# An antibody Fv against an oyster YqaJ domain protein

The surface this antibody covers is built mostly from β-strands. One stretch turns through a short loop and presents a phenylalanine and a cysteine between glutamates; another runs from an aspartate through hydrophobic residues to an arginine. The target is a YqaJ viral recombinase domain-containing protein from oysters (Ostreidae), and the sequence may represent just one of its domains.

Target sequence: MQAYNIQPEILEVKCPYSAKDKTIAEAVETIADFCLEIQEFCGERTYKLKENHPYYDQVQGQLFVSNKLACDFVVWTPKDFVIVRIPQDIVWQSNISVLTDFYFHKCVPHLQQ

Starting Fv: VH: EVQLVESGGGLVQPKGSLKLSCAASGFVFMNDSMNWVRQAPGKGLEWVARIRNYKKNYVTYYADSVKDRFTISRDDSQSMLYLQMNNLKTEDTAMYYCVRIAGMYWGQGTSVTVSS VL: DIQMTQSPASLSASVGETVTITCRASGNVKNYLAWFQQKQGKSPQLLVYNANKLADGVPSRFSGSGSGTQYSLKINSLQPEDFGSYYCQHLYDKSHTFGGGTKLEIK

Predicted structure:
Amino acid sequence: MQAYNIQPEILEVKCPYSAKDKTIAEAVETIADFCLEIQEFCGERTYKLKENHPYYDQVQGQLFVSNKLACDFVVWTPKDFVIVRIPQDIVWQSNISVLTDFYFHKCVPHLQQ
Amino acid sequence: EVQLVESGGGLVQPKGSLKLSCAASGFVFMNDSMNWVRQAPGKGLEWVARIRNYKKNYVTYYADSVKDRFTISRDDSQSMLYLQMNNLKTEDTAMYYCVRIAGMYWGQGTSVTVSS
Amino acid sequence: DIQMTQSPASLSASVGETVTITCRASGNVKNYLAWFQQKQGKSPQLLVYNANKLADGVPSRFSGSGSGTQYSLKINSLQPEDFGSYYCQHLYDKSHTFGGGTKLEIK
């Protein structure tokens, strides 16, 4: 069976306050838990959303509920921006019930104080 | 998945012109520096031209053998790379490859033959 | 432009042997160097990038080394599928020139 009518992308924009005075490259280098990391390939830089960052789970959740194949993930500052293509993660989706259960039973009560 | 599909090759007479296209998919095209690379029949690989991304203001570089005759360009809104080839010579006969530098992804190539 | 001098131009070796291909750059390319394998009639395939990093899916019998102006690709324990042409390419600065290639023939 072939999947149709699935749009290839959603758009997500993040404007991290901690990086407001920095380029994205500076934010990666100076902000310890910044959501992006740099990969270099023979002097060419590419950016990747860290899979252990909460934004990754947010994006994968959005892809799952929207039935979309990829997200164009924008990180913007007044100095510059970058767009990162994040494909749907099938392995992450197989664990969605476990992650959802952990979030609502372990995390949400602590956030509500 | 990254895909690069070249088109626009064919048979052309010397001093003629031809425009090659490369359709890119599976990645955010505007982020990447791109190359054209060619290979004449039975010969080695030859770098032809490079165009940088929007953060580097789309700066272009050319091999001396094609400078002033070839123009690399891109359309980020359509994820297309182009090579305009003017004043073609028989030594321009080659397979032309579109190359995404990050990860070194190559298309399958499009053939250009310059013959009278 | 930085020029790449690749040697040898051709090489014959038996299955199980170890071979080394070298590239010399006319200027420091700062490990922005890649190695490719090309089979007859196919697009080149990446073997090594950043001078010494194996590309995904490349067998560990391939390894890259070198720095500055001198780089090498080593293939341990040659297999029948390793015959073909090999190229180095620098990706330092403006031009991205290739070495002249090495045709590896398995005896």
């Amino acid at each position: 069976m072939q999947a149709y009518n699935i749009q290839p992308e959603i758009l997500e924009v993040k404007c991290p306050y901690s990086a407001k005075d920095k380029t994205i490259a500076e934010a990666v280098e100076t902000i310890a838990d910044f959501c992006l990391e740099i990969q270099e390939f023979c002097g060419e830089r590419t950016y990747k959303l860290k899979e252990n960052h909460p934004y990754y789970d947010q994006v994968q959740g959005q892809l799952f509920v929207s039935n979309k194949l990829a997200c164009d993930f924008v990180v913007w500052t007044p100095k510059d921006f970058v767009i990162v293509r994040i494909p749907q993660d099938i392995v992450w989706q197989s664990n969605i019930s476990v992650l959802t259960d952990f979030y609502f039973h372990k995390c949400v009560p602590h956030l509500q104080q | 998945e990254v895909q690069l599909v070249e088109s626009g090759g064919g048979l052309v007479q010397p001093k003629g012109s031809l425009k090659l296209s490369c359709a890119a998919s599976g990645f955010v095209f505007m982020n990447d520096s791109m190359n054209w690379v060619r290979q004449a029949p039975g010969k080695g690989l030859e770098w032809v031209a490079r165009i940088r991304n929007y953060k580097k203001n789309y700066v272009t570089y050319y091999a001396d053998s094609v400078k002033d005759r070839f123009t690399i360009s891109r359309d980020d809104s359509q994820s297309m790379l182009y090579l305009q080839m003017n004043n073609l010579k028989t030594e321009d006969t080659a397979m032309y490859y579109c190359v995404r530098i990050a990860g070194m992804y190559w298309g399958q190539g499009t053939s250009v033959t310059v013959s009278s | 432009d930085i020029q790449m001098t690749q040697s040898p131009a051709s090489l014959s070796a038996s299955v199980g042997e170890t071979v080394t291909i070298t590239c010399r750059a006319s200027g420091n390319v700062k490990n922005y160097l890649a190695w490719f394998q090309q089979k007859q009639g196919k697009s080149p395939q990446l073997l090594v990038y950043n001078a010494n990093k194996l590309a995904d899916g490349v067998p560990s019998r391939f390894s890259g080394s070198g720095s500055g102006t001198q780089y090498s690709l080593k293939i341990n324990s040659l297999q029948p599928e390793d015959f073909g042409s090999y190229y180095c390419q620098h990706l330092y600065d403006k031009s991205h020139t290739f070495g002249g290639g090495t045709k590896l023939e398995i005896k």

All structures here are computed, and every effect on binding is a judgment from a prediction model's scoring of the interface, not a measurement. Numbering runs sequentially along each chain and follows no antibody scheme. Binder residues carry VH or VL, and the others belong to the target.

At the start, CDR-H1 and CDR-H2 lie along the target strand from Asp80 to Arg85. CDR-H3 and VL gather around Glu40 to Glu44, with VH Met104, VL Leu46 and VL Tyr49 all against Phe41. Each candidate is made from, and compared with, the best design so far, which I call the parent.

## CDR-H1 and CDR-H3

The first candidate changes VH aspartate 32 to serine, and predicted affinity is essentially unchanged. The aspartate only grazes Thr46, and the serine only grazes Glu44. Nearby, the backbone of VH Ser33 gains a hydrogen bond to Glu44 while VH Arg50 loses its salt bridge to that residue. The exchange may simply be an even one, and the parent stays.

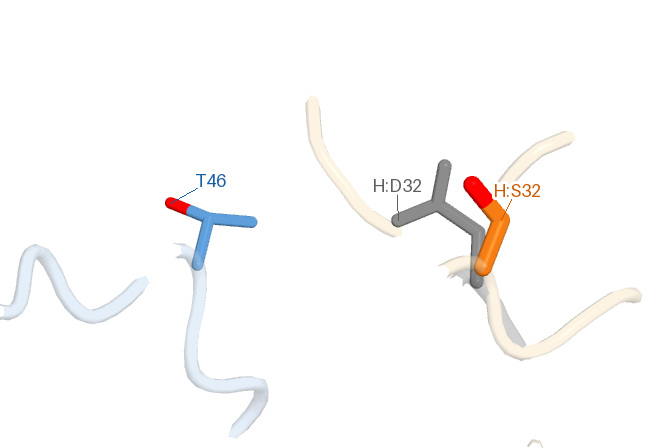
VH aspartate 32 to serine near Thr46, with the old side chain in gray, the new one in orange and the target in blue. The close-ups each come from a single predicted structure, whose polar contacts are dashed; the discussion ignores those that don't recur across predictions.

Changing VH valine 28 to tryptophan together with VH isoleucine 101 to leucine ranks worse. The valine rests against Ile83 and Arg85, whereas the indole keeps Ile83 and trades Arg85 for Asp72. VH Leu101 meets Glu44 just as the isoleucine does, and VH Tyr54 loses its packing against Phe81. The bulky ring may shift VH along the strand, but the two edits cannot be separated.

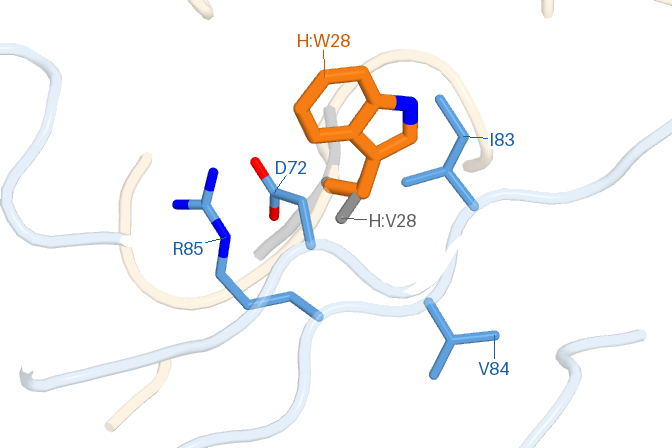
VH valine 28 to tryptophan beside Asp72, Ile83, Val84 and Arg85.

## VL at the Cys42 loop

VL leucine 91 to isoleucine is disfavored by the calculation. Both isomers sit against Cys42 from CDR-L3, so the contacts alone do not explain the difference. Isoleucine branches closer to the backbone, which may make it a poorer fit.

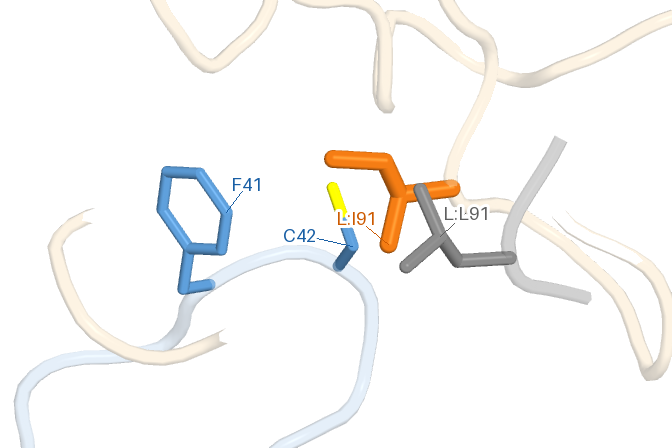
VL leucine 91 to isoleucine near Phe41 and Cys42.

With VL leucine 91 changed to valine, predicted affinity decreases. The shorter side chain still reaches Cys42, and VH Met104 now touches the cysteine as well. Since valine is also β-branched, I infer that this site depends on leucine's shape as well as its hydrophobicity.

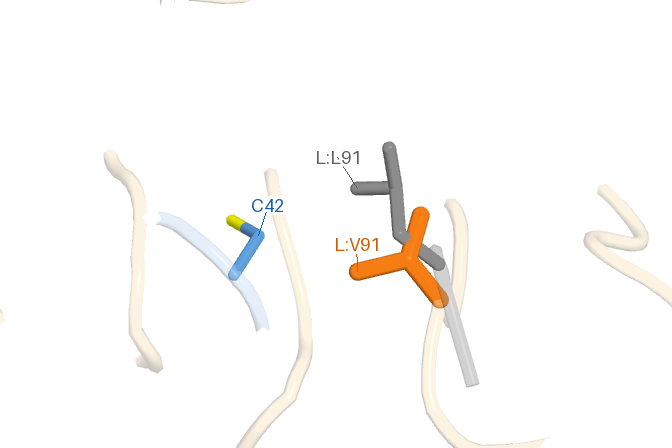
VL leucine 91 to valine against Cys42.

The next candidate pairs VL tyrosine 32 to tryptophan with VL asparagine 50 to leucine, and it is far inferior by the score. In the parent, the tyrosine lies over Cys42 and Gly43, and the asparagine hydrogen-bonds to the backbone of Glu40 and Cys42. The variant cannot be placed reliably, so it has no new contacts to read. A leucine side chain cannot make those hydrogen bonds, which is a plausible cost, though the larger ring could also contribute.

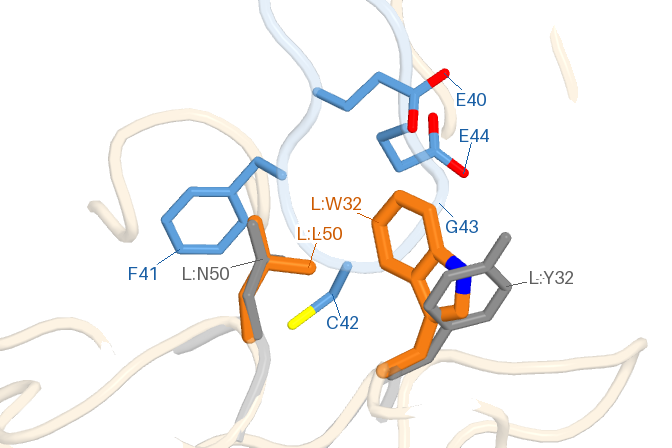
VL tyrosine 32 to tryptophan and VL asparagine 50 to leucine, overlaid on the parent's pose beside Glu40 through Glu44.

## Around Thr46 and the Asp80–Arg85 strand

VH alanine 102 to valine is predicted to boost binding. The alanine, in CDR-H3, only just reaches Phe41 and Thr46, while the valine settles against Glu44 and Thr46. Its extra methyl groups probably fill spare room beside the threonine and the aliphatic stem of the glutamate. This candidate becomes the parent.

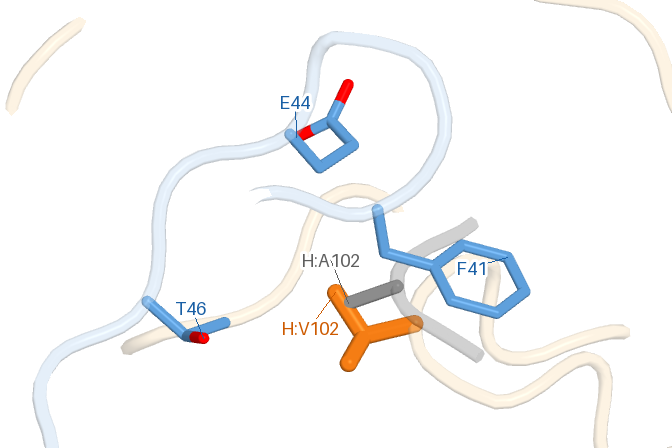
VH alanine 102 to valine among Phe41, Glu44 and Thr46.

Changing VH phenylalanine 27 to leucine leaves the ranking about where it is. Either side chain makes only glancing contact with Arg85, so there seems to be little at stake. VH Val102 picks up a contact with Phe41 to no evident benefit, and the edit is not kept.

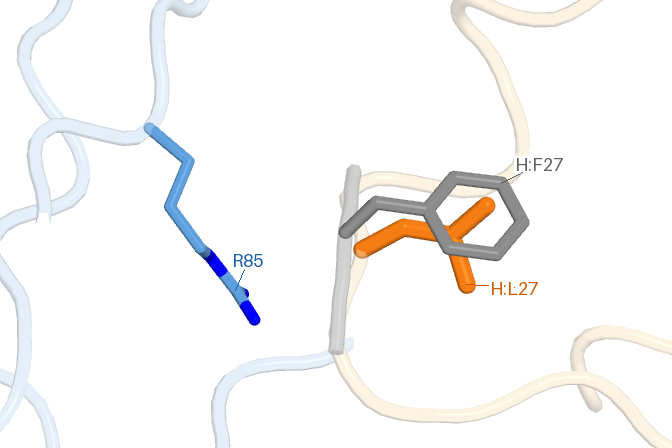
VH phenylalanine 27 to leucine near Arg85.

Predicted affinity falls sharply when VH asparagine 31 to aspartate is combined with VL asparagine 50 to serine. In the parent, these amides hydrogen-bond to the backbone of Ile83 and Cys42, respectively; for the variant, the model finds no dependable binding arrangement. Aspartate brings a charge to a hydrophobic stretch, and serine may be too short to reach the loop. Either could be responsible, although both candidates that have lost their pose so far replace VL Asn50.

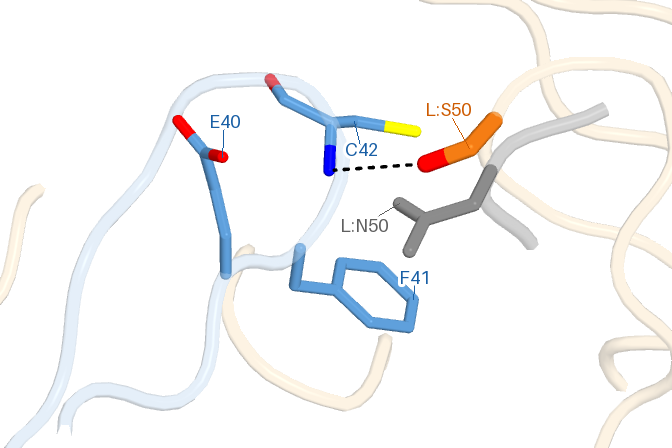
VL asparagine 50 to serine beside Glu40, Phe41 and Cys42.

VH valine 28 to isoleucine, made with VL tyrosine 32 to arginine, is neither favored nor disfavored. The isoleucine keeps Ile83 and Arg85 and adds Val84. The arginine covers Cys42 and Gly43 as the tyrosine does, presumably using its long aliphatic segment. Both positions appear to have some latitude, but the parent is retained.

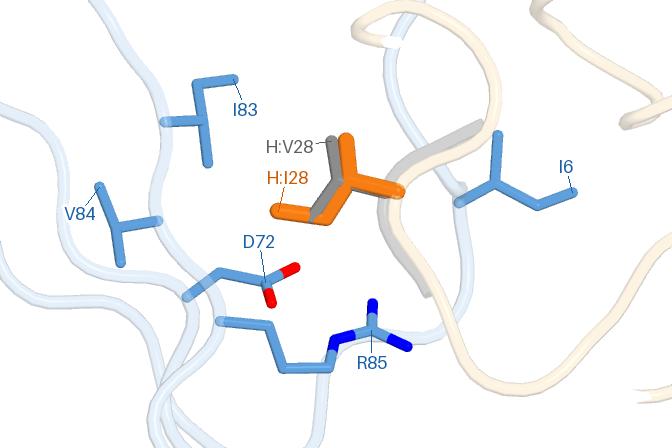
VH valine 28 to isoleucine with Ile6, Asp72, Ile83, Val84 and Arg85.

For VH glycine 26 to glutamate, the calculation again shows no real difference. A carboxylate near Arg85 could in principle form a salt bridge, but the glutamate, like the glycine, merely brushes it. Charges at an exposed rim often stay solvated and contribute little. The glycine stays.

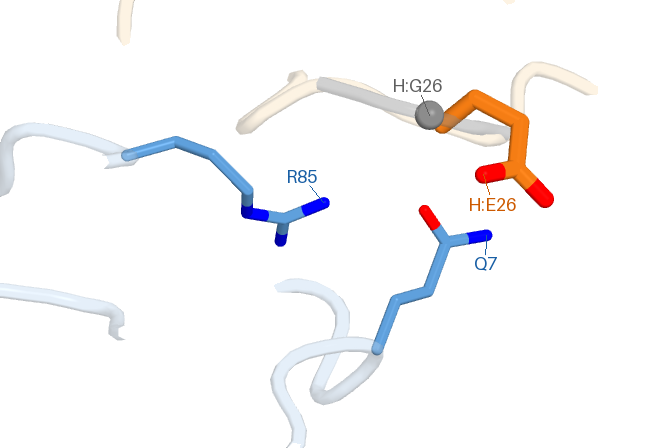
VH glycine 26 to glutamate near Gln7 and Arg85.

VH asparagine 31 to tyrosine is predicted to diminish binding. The residue keeps a hydrogen bond to the Ile83 backbone and adds packing against that isoleucine. However, VH Val28 comes away from Arg85, and VH Tyr54 loses both its ring contact with Phe81 and its hydrogen bond to that residue's backbone. The rigid ring seems to find room at its neighbors' expense.

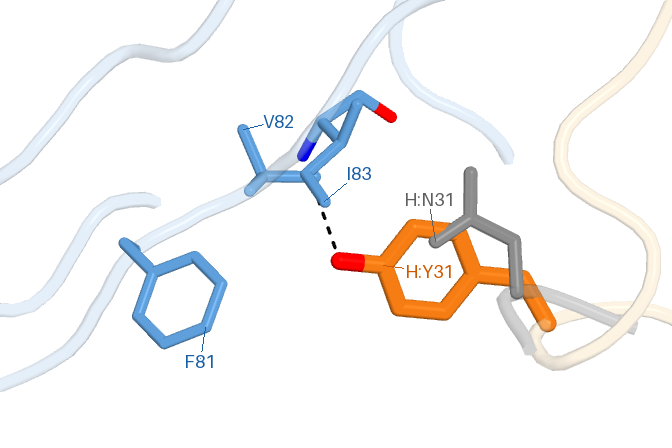
VH asparagine 31 to tyrosine along Phe81, Val82 and Ile83.

VH asparagine 31 to methionine ranks better. The hydrogen bond to Ile83 gives way to nonpolar contact with Val82 and Ile83. VH Tyr54 again loses its hydrogen bond, but this time it stays against Phe81, and VH Val28 stays against Arg85. A slender, flexible side chain can apparently cover this hydrophobic stretch without the disturbance that tyrosine causes. The methionine is carried forward.

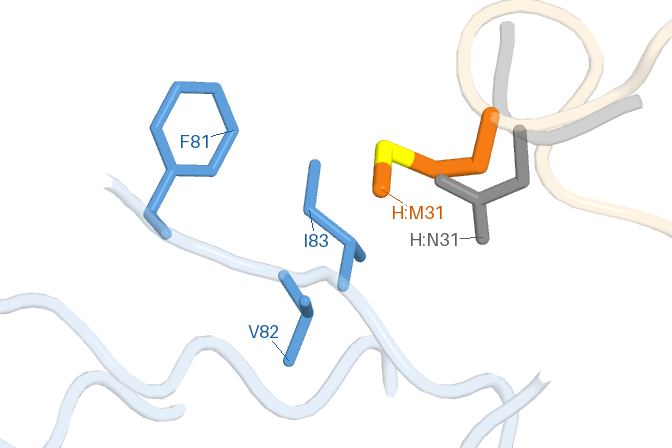
VH asparagine 31 to methionine along Phe81, Val82 and Ile83.

## The two phenylalanines and their flanks

A candidate with VH tyrosine 54 to phenylalanine and VL tyrosine 49 to tryptophan is superior by the score. Each ring keeps its partner, Phe81 for VH and Phe41 for VL. VL Asn50 also moves its hydrogen bond from the backbone of Glu40 to the side chain. VH Tyr54 no longer hydrogen-bonds to the target in the parent, so its hydroxyl may be dispensable, and the indole at VL framework position 49 offers Phe41 a broader face. Neither edit is tested alone, and both pass into the new parent.

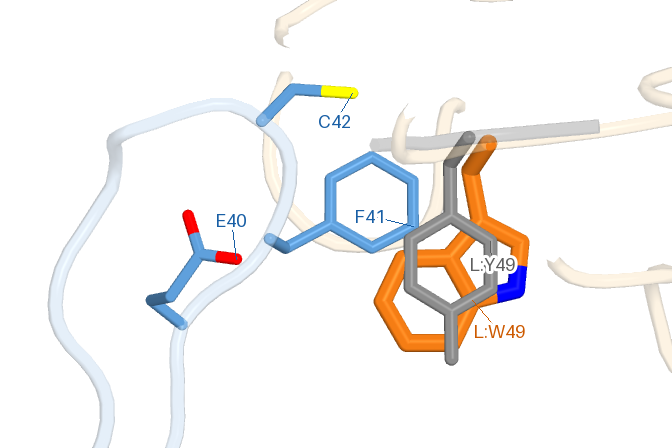
VL tyrosine 49 to tryptophan beside Glu40, Phe41 and Cys42.

VL tyrosine 32 to arginine, now on its own, ranks level with the parent. Contact with Cys42 and Gly43 persists, and VL Asn50 regains its bond to the Glu40 backbone. The arginine forms no salt bridge despite the nearby glutamates, so covering the loop appears to be this position's main job. The tyrosine is kept.

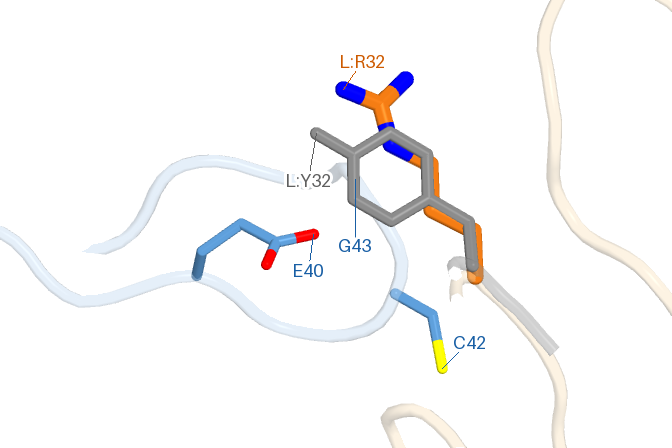
VL tyrosine 32 to arginine near Glu40, Cys42 and Gly43.

Reversing a charge, VH arginine 50 to aspartate, has no appreciable effect on predicted affinity. The salt bridge with Glu44 disappears, and the aspartate makes no persistent contact with the target. The first candidate also loses this bridge without a net penalty, which suggests that it contributes little. The parent keeps its arginine.

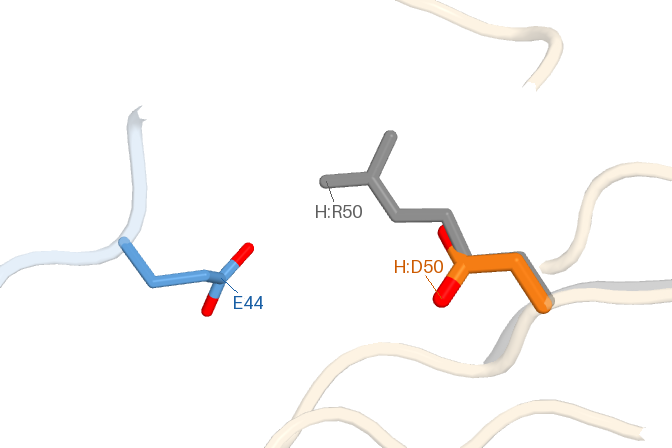
VH arginine 50 to aspartate near Glu44.

The calculation strongly disfavors VH valine 28 to alanine combined with VL leucine 91 to tyrosine. The alanine touches Ile83 but no longer Arg85. The tyrosine still meets Cys42, yet VL Leu46 leaves Phe41 and VL Asn50 loses its hydrogen bond to Glu40. New contacts of VH Met30 with Ile83, VH Val102 with Phe41 and VH Met104 with Cys42 do not compensate. Crowding by the tyrosine would fit the earlier sensitivity of VL position 91 to shape, but the alanine may share the blame.

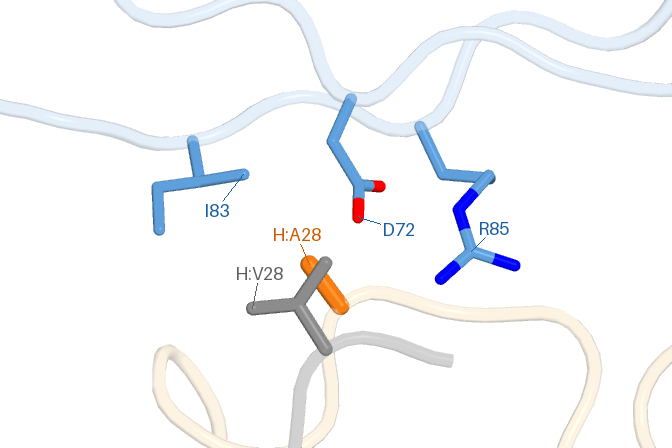
VH valine 28 to alanine near Asp72, Ile83 and Arg85.

VL asparagine 50 to lysine ranks worse. The asparagine hydrogen-bonds to Glu40 and the Cys42 backbone; the lysine forms a salt bridge with Glu40 but gives up Cys42. VL Tyr32 also gains a hydrogen bond to Glu40. I infer that a short amide holding the loop backbone is worth more here than a charge pair, which is consistent with the candidates carrying leucine or serine at this position.

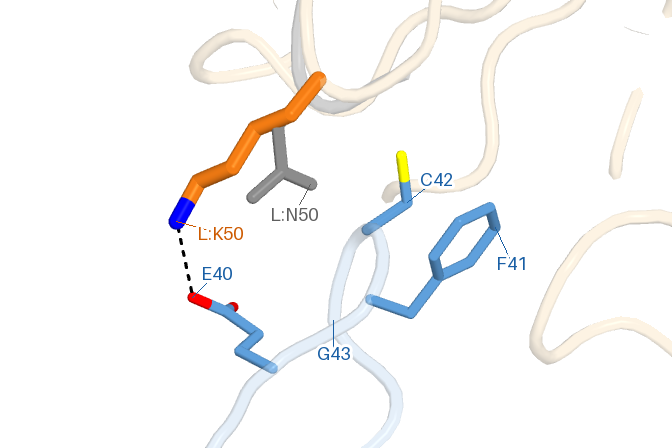
VL asparagine 50 to lysine beside Glu40, Phe41, Cys42 and Gly43.

## What the target wants from a binder

The best design carries VH alanine 102 to valine, VH asparagine 31 to methionine, VH tyrosine 54 to phenylalanine and VL tyrosine 49 to tryptophan. It ranks far better than the start, and its interface is predicted with confidence.

Final Fv: VH: EVQLVESGGGLVQPKGSLKLSCAASGFVFMMDSMNWVRQAPGKGLEWVARIRNFKKNYVTYYADSVKDRFTISRDDSQSMLYLQMNNLKTEDTAMYYCVRIVGMYWGQGTSVTVSS VL: DIQMTQSPASLSASVGETVTITCRASGNVKNYLAWFQQKQGKSPQLLVWNANKLADGVPSRFSGSGSGTQYSLKINSLQPEDFGSYYCQHLYDKSHTFGGGTKLEIK

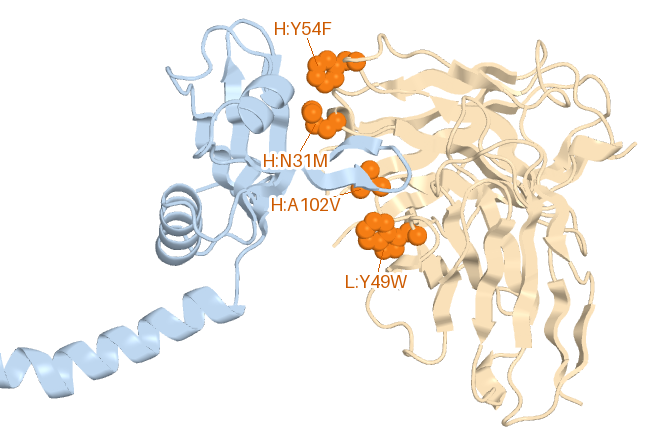
The final complex, with the target in pale blue, the binder in pale orange and the side chains that differ from the start as orange spheres.

Along the Asp80–Arg85 strand, the predictions favor well-fitted nonpolar side chains: valine or isoleucine at VH position 28, a flexible methionine at VH 31 over Val82 and Ile83, and an aromatic ring at VH 54 against Phe81. VH Met30 also meets Phe81, and VH Lys55 pairs with Asp80 and bonds to the Phe81 backbone, though neither is varied here.

On the other stretch, they favor a compact valine at VH 102 against Glu44 and Thr46, with VH Ile101 alongside. Phe41 is enclosed by VL Trp49, VL Leu46 and VH Met104. At Cys42, the calculation prefers leucine at VL 91 and asparagine at VL 50, while VL 32 can cover the loop with either tyrosine or arginine.

The predictions argue against replacing VL Asn50 or VL Leu91 and against a bulky ring at VH 31. With less certainty, since the evidence comes from paired edits, they also discourage a much larger or smaller residue at VH 28. Charge pairing with Glu40, Glu44 or Arg85 brings no clear computed gain in these candidates; the model favors close hydrophobic fit, with the hydrogen bond to the Cys42 backbone preserved.